# Editing a minibinder against a bacterial COG4315 family predicted lipoprotein

Target sequence: MKAANLAGLLLGAITGACGSVAPTVEPPKMAAIERAPGFVDARGMTLYVYDRDAPNQSNCDGLCAVFWPPLTASASSRPPAGWSLAARNDGSKQWAYQGRPLYTWTGDRKPGEGTGDGVDGVWQIARP

Starting binder: SLSMKEKLDIYAEKIKEYIDKNLIEPEKHGHHDEHHHKKVVKQLKKYQRKFFKMYEEYKKEQNA

The predicted pose of the binder on its target:
């Protein structure tokens, strides 16, 4: 099944796939997270924003990304209004909402978990 | 004695090993123990806090 292919979209390869690090062409969807709308990746995993990021620029690289894997965007993505592609120091692109780069949290293991919210006072669930 | 970079590298490897053993390997085998997972998340938050504190100290040494 080519849906699990690193070069392809992961929407059709939900078994065993890790969507948090695979590039996507479409922006993340909304879901209910702790009784409020928030953004999730293709697997339904909660997305977060980092207060120390600059507009459309991630300041979470290296080992920071071990804890907070970025939501990588395909270079071919055409972001709709409100979305953009933030540059990372390694040249890859990351989905950003209203200029805020998006991440997953390594401590979350399944959809609906939001255990990264409030970490160090600088990480928050990404909400509309 | 060890430099700050060497301390950071050792600590980073400890964190990666912890993640592998307590998050990646159990998930790969479908093990879901909510009590254990809550403890793992609490420990990850402690690791992140200490790592970023050490990393900021390292950055100050590089800029001094």

All structures and effects described here came from computer models, and none was tested in the lab.

## 1. Positions 15 and 47

The first mutant had valine in place of Ile15 and leucine in place of Tyr47. The old residues, one on each binder helix, both touched target Phe67. The pair was predicted to bind more tightly and became the working design. Both replacements kept Phe67, and Val15 also reached target Leu63, so smaller nonpolar side chains may have fitted this patch better.

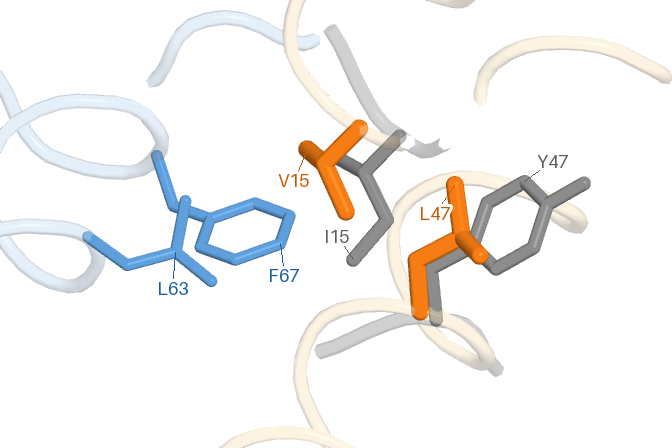
Valine for Ile15 and leucine for Tyr47 near Leu63 and Phe67, with old side chains gray, new ones orange and target residues blue. Dashes in these pictures mark polar contacts in a single prediction; the text follows the consensus of the predictions, so the two can differ.

## 2. Positions 33 and 44

Histidine went in place of Asp33, a loop residue without steady target contacts, and phenylalanine in place of Leu44, which lay against target Trp105 from the second helix. Computed binding fell sharply, and no reliable complex emerged. Crowding at 44 was a plausible but unproven cause.

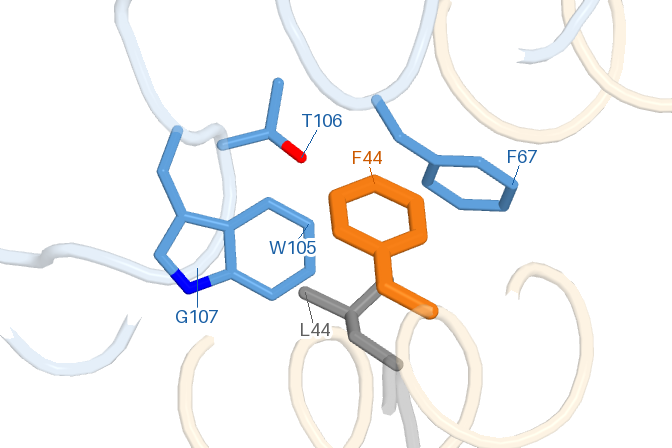
Phenylalanine for Leu44 near target Phe67 and Trp105.

## 3. Positions 19 and 37

This mutant put valine in place of Ile19, which touched target Thr106, and threonine in place of His37, which hydrogen-bonded to the target's Gly107 backbone and leaned on its Arg109. Predicted affinity barely moved. The replacements only grazed Thr106 and Arg109, suggesting that the original contacts were dispensable.

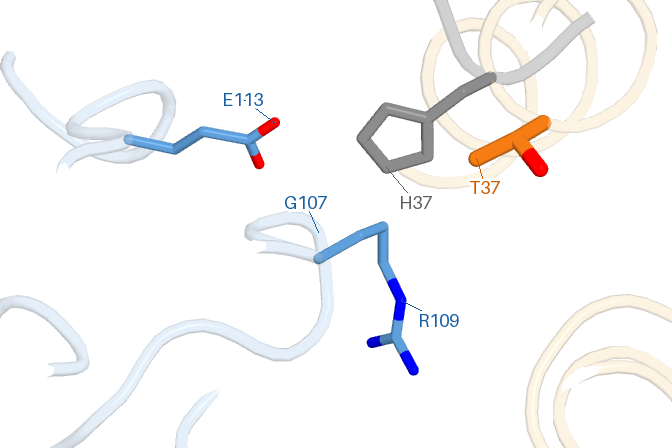
Threonine for His37 near target Gly107 and Arg109.

## 4. Positions 37, 44 and 51

Tryptophan went in place of His37, valine in place of Leu44, and serine in place of Phe51, giving up side chains that met target Gly107 and Arg109, Trp105, and the Leu63/Cys64/Phe67 patch, respectively. The mutant was inferior by the score. The binder shifted, the Gly107 hydrogen bond disappeared and Ser51 missed Cys64. Although Val44 added target Phe67, two smaller side chains probably covered less nonpolar surface.

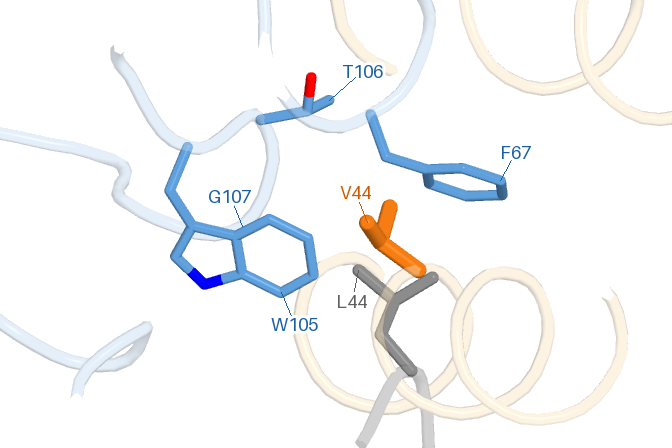
Valine for Leu44 near target Phe67 and Trp105.

## 5. Positions 48, 51 and 56

Tyrosine was put in place of Gln48, which touched target Phe67 and Val119 and hydrogen-bonded to Asp120. With it came leucine in place of Phe51, on the target's Leu63 patch, and alanine in place of Glu56, the salt-bridge partner of target Arg52. Computed binding stayed level. Tyr48 added target Trp68 and a hydrogen bond to Trp123, perhaps offsetting the lost salt bridge and Cys64 contact.

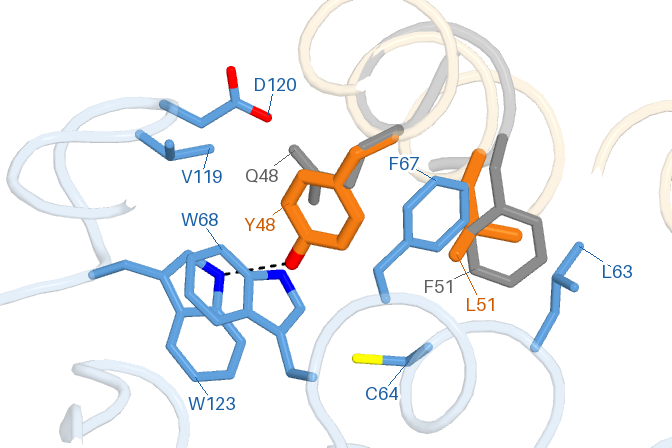
Tyrosine for Gln48 and leucine for Phe51 near target Leu63, Phe67, Trp68 and Trp123.

## 6. Positions 27 and 37

Glutamine in place of loop residue Glu27 and aspartate in place of His37 altered two neighbors of target Arg109. No real change in affinity was predicted. Gln27 hydrogen-bonded to Arg109, while Asp37 touched it without forming a salt bridge. Again, the bond to target Gly107 seemed expendable.

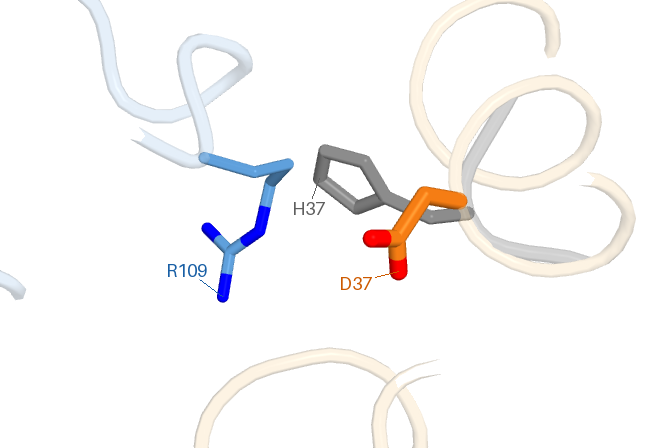
Aspartate for His37 beside target Arg109.

## 7. Positions 15 and 44

This mutant carried asparagine in place of Val15, which touched target Leu63 and Phe67, and glutamine in place of Leu44, next to target Trp105. It was predicted to bind far more weakly, with no dependable pose. Burying polar amides against nonpolar side chains likely cost hydrogen bonds to water without replacing them.

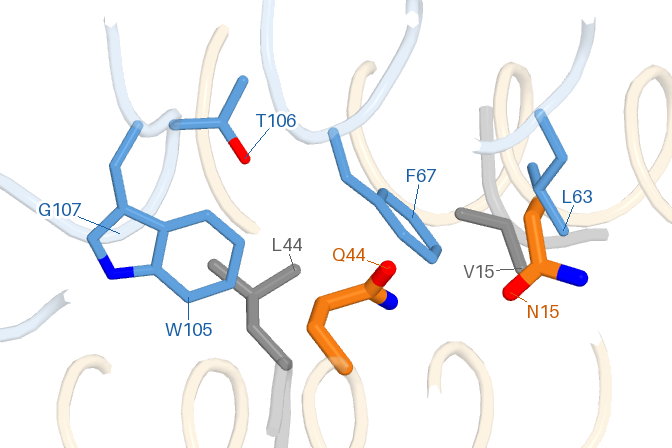
Asparagine for Val15 and glutamine for Leu44 near target Leu63, Phe67 and Trp105.

## 8. Positions 24 and 34

Valine went in place of Ile24, which had no steady target contact, and lysine in place of Glu34, which formed a salt bridge with target Arg109. The score was about the same. Neither replacement engaged the target, so that bridge apparently contributed little.

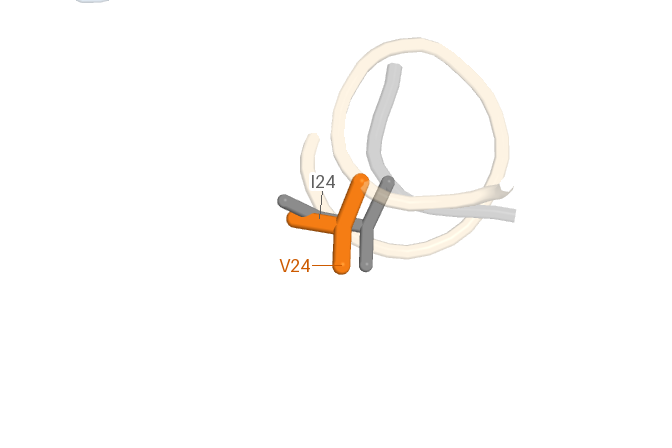
Valine for Ile24, with no target residue close enough to draw.

## 9. Positions 27, 41 and 48

The edits were aspartate in place of Glu27 (beside target Arg109), asparagine in place of Val41 (on target Gly107 and Thr115), and methionine in place of Gln48 (bonded to target Asp120). Affinity was expected to hold steady. Asp27 lost contact, Asn41 hydrogen-bonded to Thr115, and Met48 traded the Asp120 bond for packing on target Trp68. Gains and losses may have cancelled.

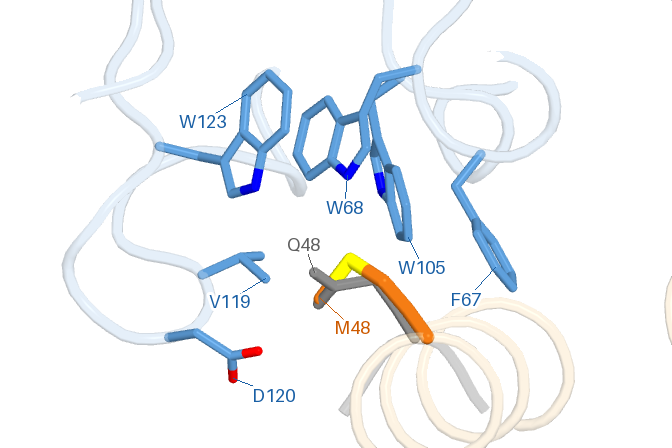
Methionine for Gln48 near target Phe67, Trp68 and Asp120.

## 10. Positions 44 and 51

Alanine in place of Leu44 shrank the side chain on target Trp105, while tryptophan in place of Phe51 enlarged the one on target Leu63, Cys64 and Phe67. Computed binding dropped steeply, and the binder could not be placed with confidence. A cavity at 44, crowding at 51, or both could have been responsible.

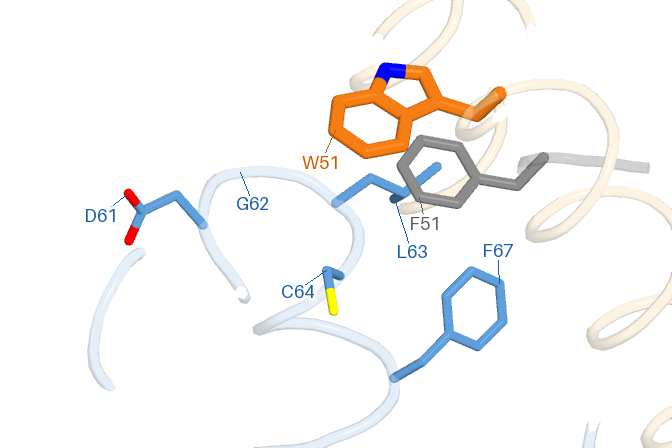
Tryptophan for Phe51 near target Leu63, Cys64 and Phe67.

## 11. Positions 15, 51 and 52

Aspartate went in place of Val15, and leucine in place of both Phe51 and Phe52. Together, the old residues covered target Leu63, Cys64 and Phe67. These edits were expected to reduce affinity greatly and gave no trustworthy complex. Since Leu51 had been tolerated in mutant 5, suspicion fell on burying a charge at 15 or losing the ring at 52.

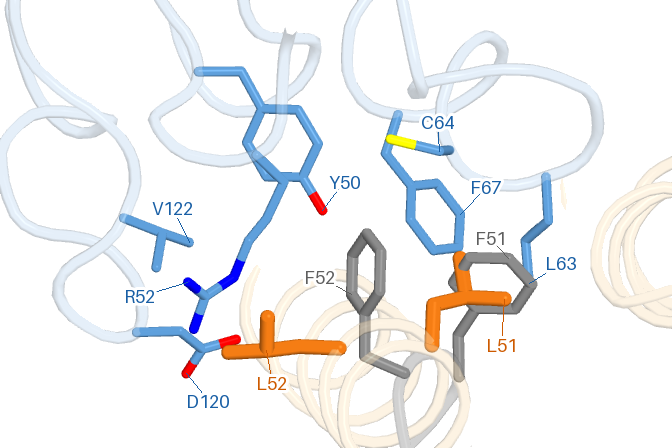
Leucines for Phe51 and Phe52 near target Cys64, Phe67 and Val122.

## 12. Positions 16 and 51

This mutant had leucine in place of Lys16, which touched target Val66 from the first helix, and lysine in place of Phe51, on target Leu63, Cys64 and Phe67. It was predicted to bind much more tightly and became the working design. Leu16 kept Val66 and added target Leu10 and Ile14, while Lys51 retained all three neighbors, presumably through its hydrocarbon stem. The wider nonpolar contact at 16 was a plausible explanation, though neither edit was tried alone.

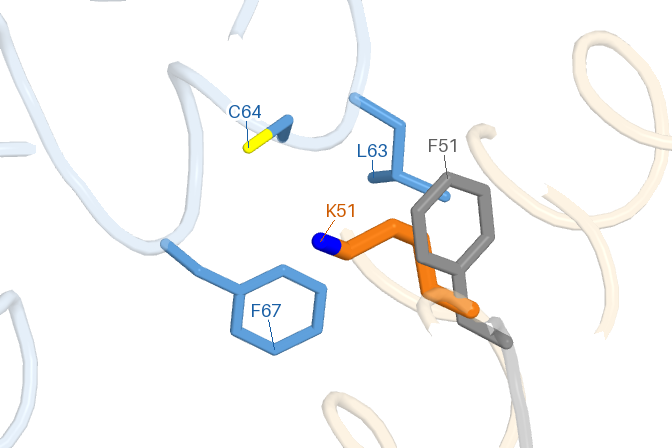
Lysine for Phe51 near target Leu63, Cys64 and Phe67.

## 13. Positions 12 and 51

Methionine went in place of Ala12, which touched target Leu63, and phenylalanine in place of Lys51, on the same patch. Computed binding went down. Both positions kept their partners, but binder His32 lost a backbone hydrogen bond to target Arg109, and Gln48 lost its packing on target Trp68. The contacts did not reveal which edit was responsible.

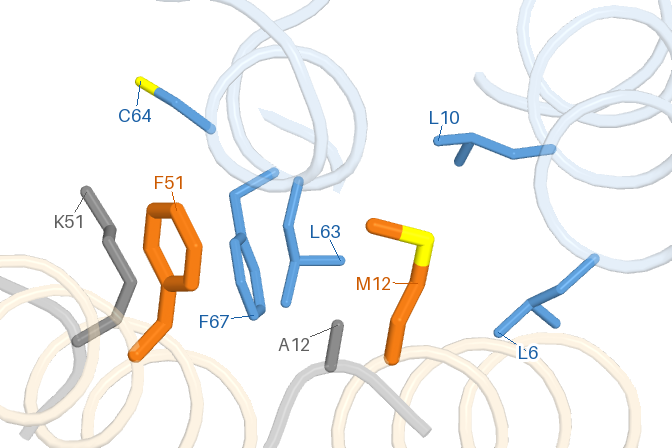
Methionine for Ala12 and phenylalanine for Lys51 near target Leu10, Leu63 and Phe67.

## 14. Positions 37, 41 and 48

Glutamine went in place of His37 and threonine in place of Val41, both at target Gly107. Leucine went in place of Gln48, which now hydrogen-bonded to target Trp68 and Asp120. The mutant was far inferior by the score, with no credible pose. Branched leucine may have suited that partly polar site poorly, but lost hydrogen bonds alone were a doubtful explanation, given the earlier tolerance of methionine.

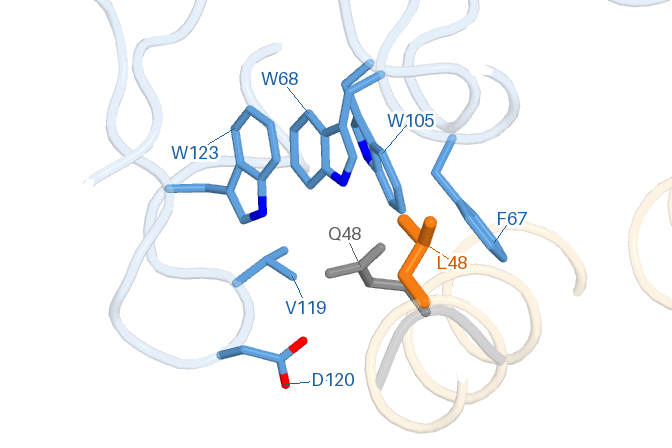
Leucine for Gln48 near target Trp68 and Asp120, overlaid on the earlier pose.

## 15. Positions 32, 44 and 52

The edits were glutamine in place of His32 (at target Arg109), methionine in place of Leu44 (on target Trp105 and Thr106), and leucine in place of Phe52 (now on target Arg52, Asp120 and Val122). Predicted affinity plunged, and the binder's placement became uncertain. All three sites might have mattered, but earlier mutants altering 44 or 52 had also lost ground.

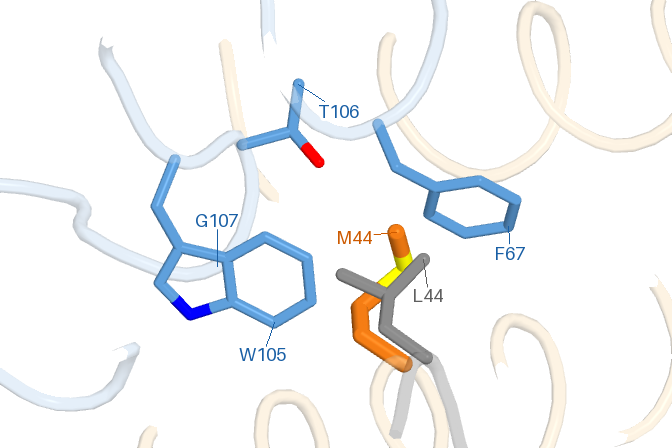
Methionine for Leu44 near target Phe67 and Trp105.

## 16. Positions 28, 48 and 51

Glutamate went in place of Lys28, a loop residue without steady target contacts. Histidine went in place of Gln48, bonded to target Trp68 and Asp120, and phenylalanine in place of Lys51, on the target's Leu63 patch. The combination was expected to enhance affinity and was kept. His48 preserved both hydrogen bonds and added packing on Asp120, Phe51 kept the same partners, and Glu28 only brushed target Met1 and Lys2. A ring able to hydrogen-bond plausibly suited 48, although its contribution was not isolated.

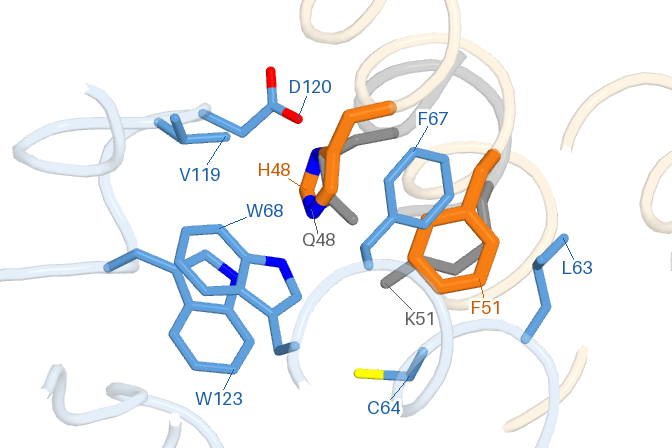
Histidine for Gln48 and phenylalanine for Lys51 near target Leu63, Phe67, Trp68 and Asp120.

## What this target wants from a binder

Mutant 16 was the best overall and was predicted to bind far more tightly than the start. It carried the new Val15, Leu16, Glu28, Leu47 and His48, with the original Phe51 restored.

Final binder: SLSMKEKLDIYAEKVLEYIDKNLIEPEEHGHHDEHHHKKVVKQLKKLHRKFFKMYEEYKKEQNA

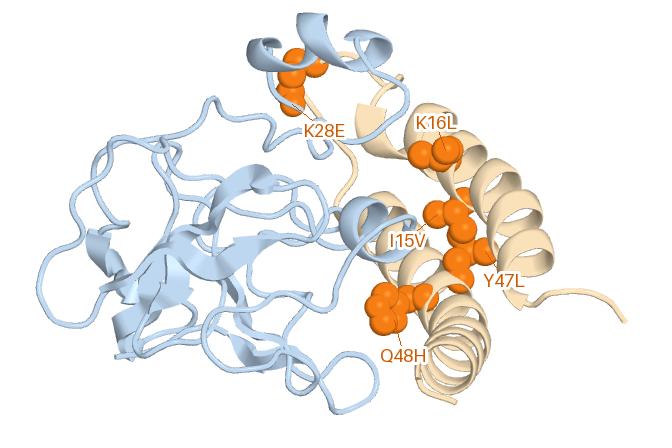
The final complex, with the target pale blue, the binder pale orange and changed side chains as orange spheres.

The predictions favored nonpolar coverage of target Leu63, Val66 and Phe67 by binder Ala12, Val15, Leu16 and Leu47, with phenylalanine or lysine at 51. They also favored Leu44 against target Trp105, Phe52 near target Val122, and a side chain at 48, such as histidine, that both packed and hydrogen-bonded at target Trp68 and Asp120. Individual polar contacts around target Arg109 appeared more negotiable.

The edits to avoid were polar or charged residues at 15, leucine at 48 or 52, and replacements for Leu44, since every mutant containing one had weaker computed binding. Each came with other edits, so these cautions remained inferences.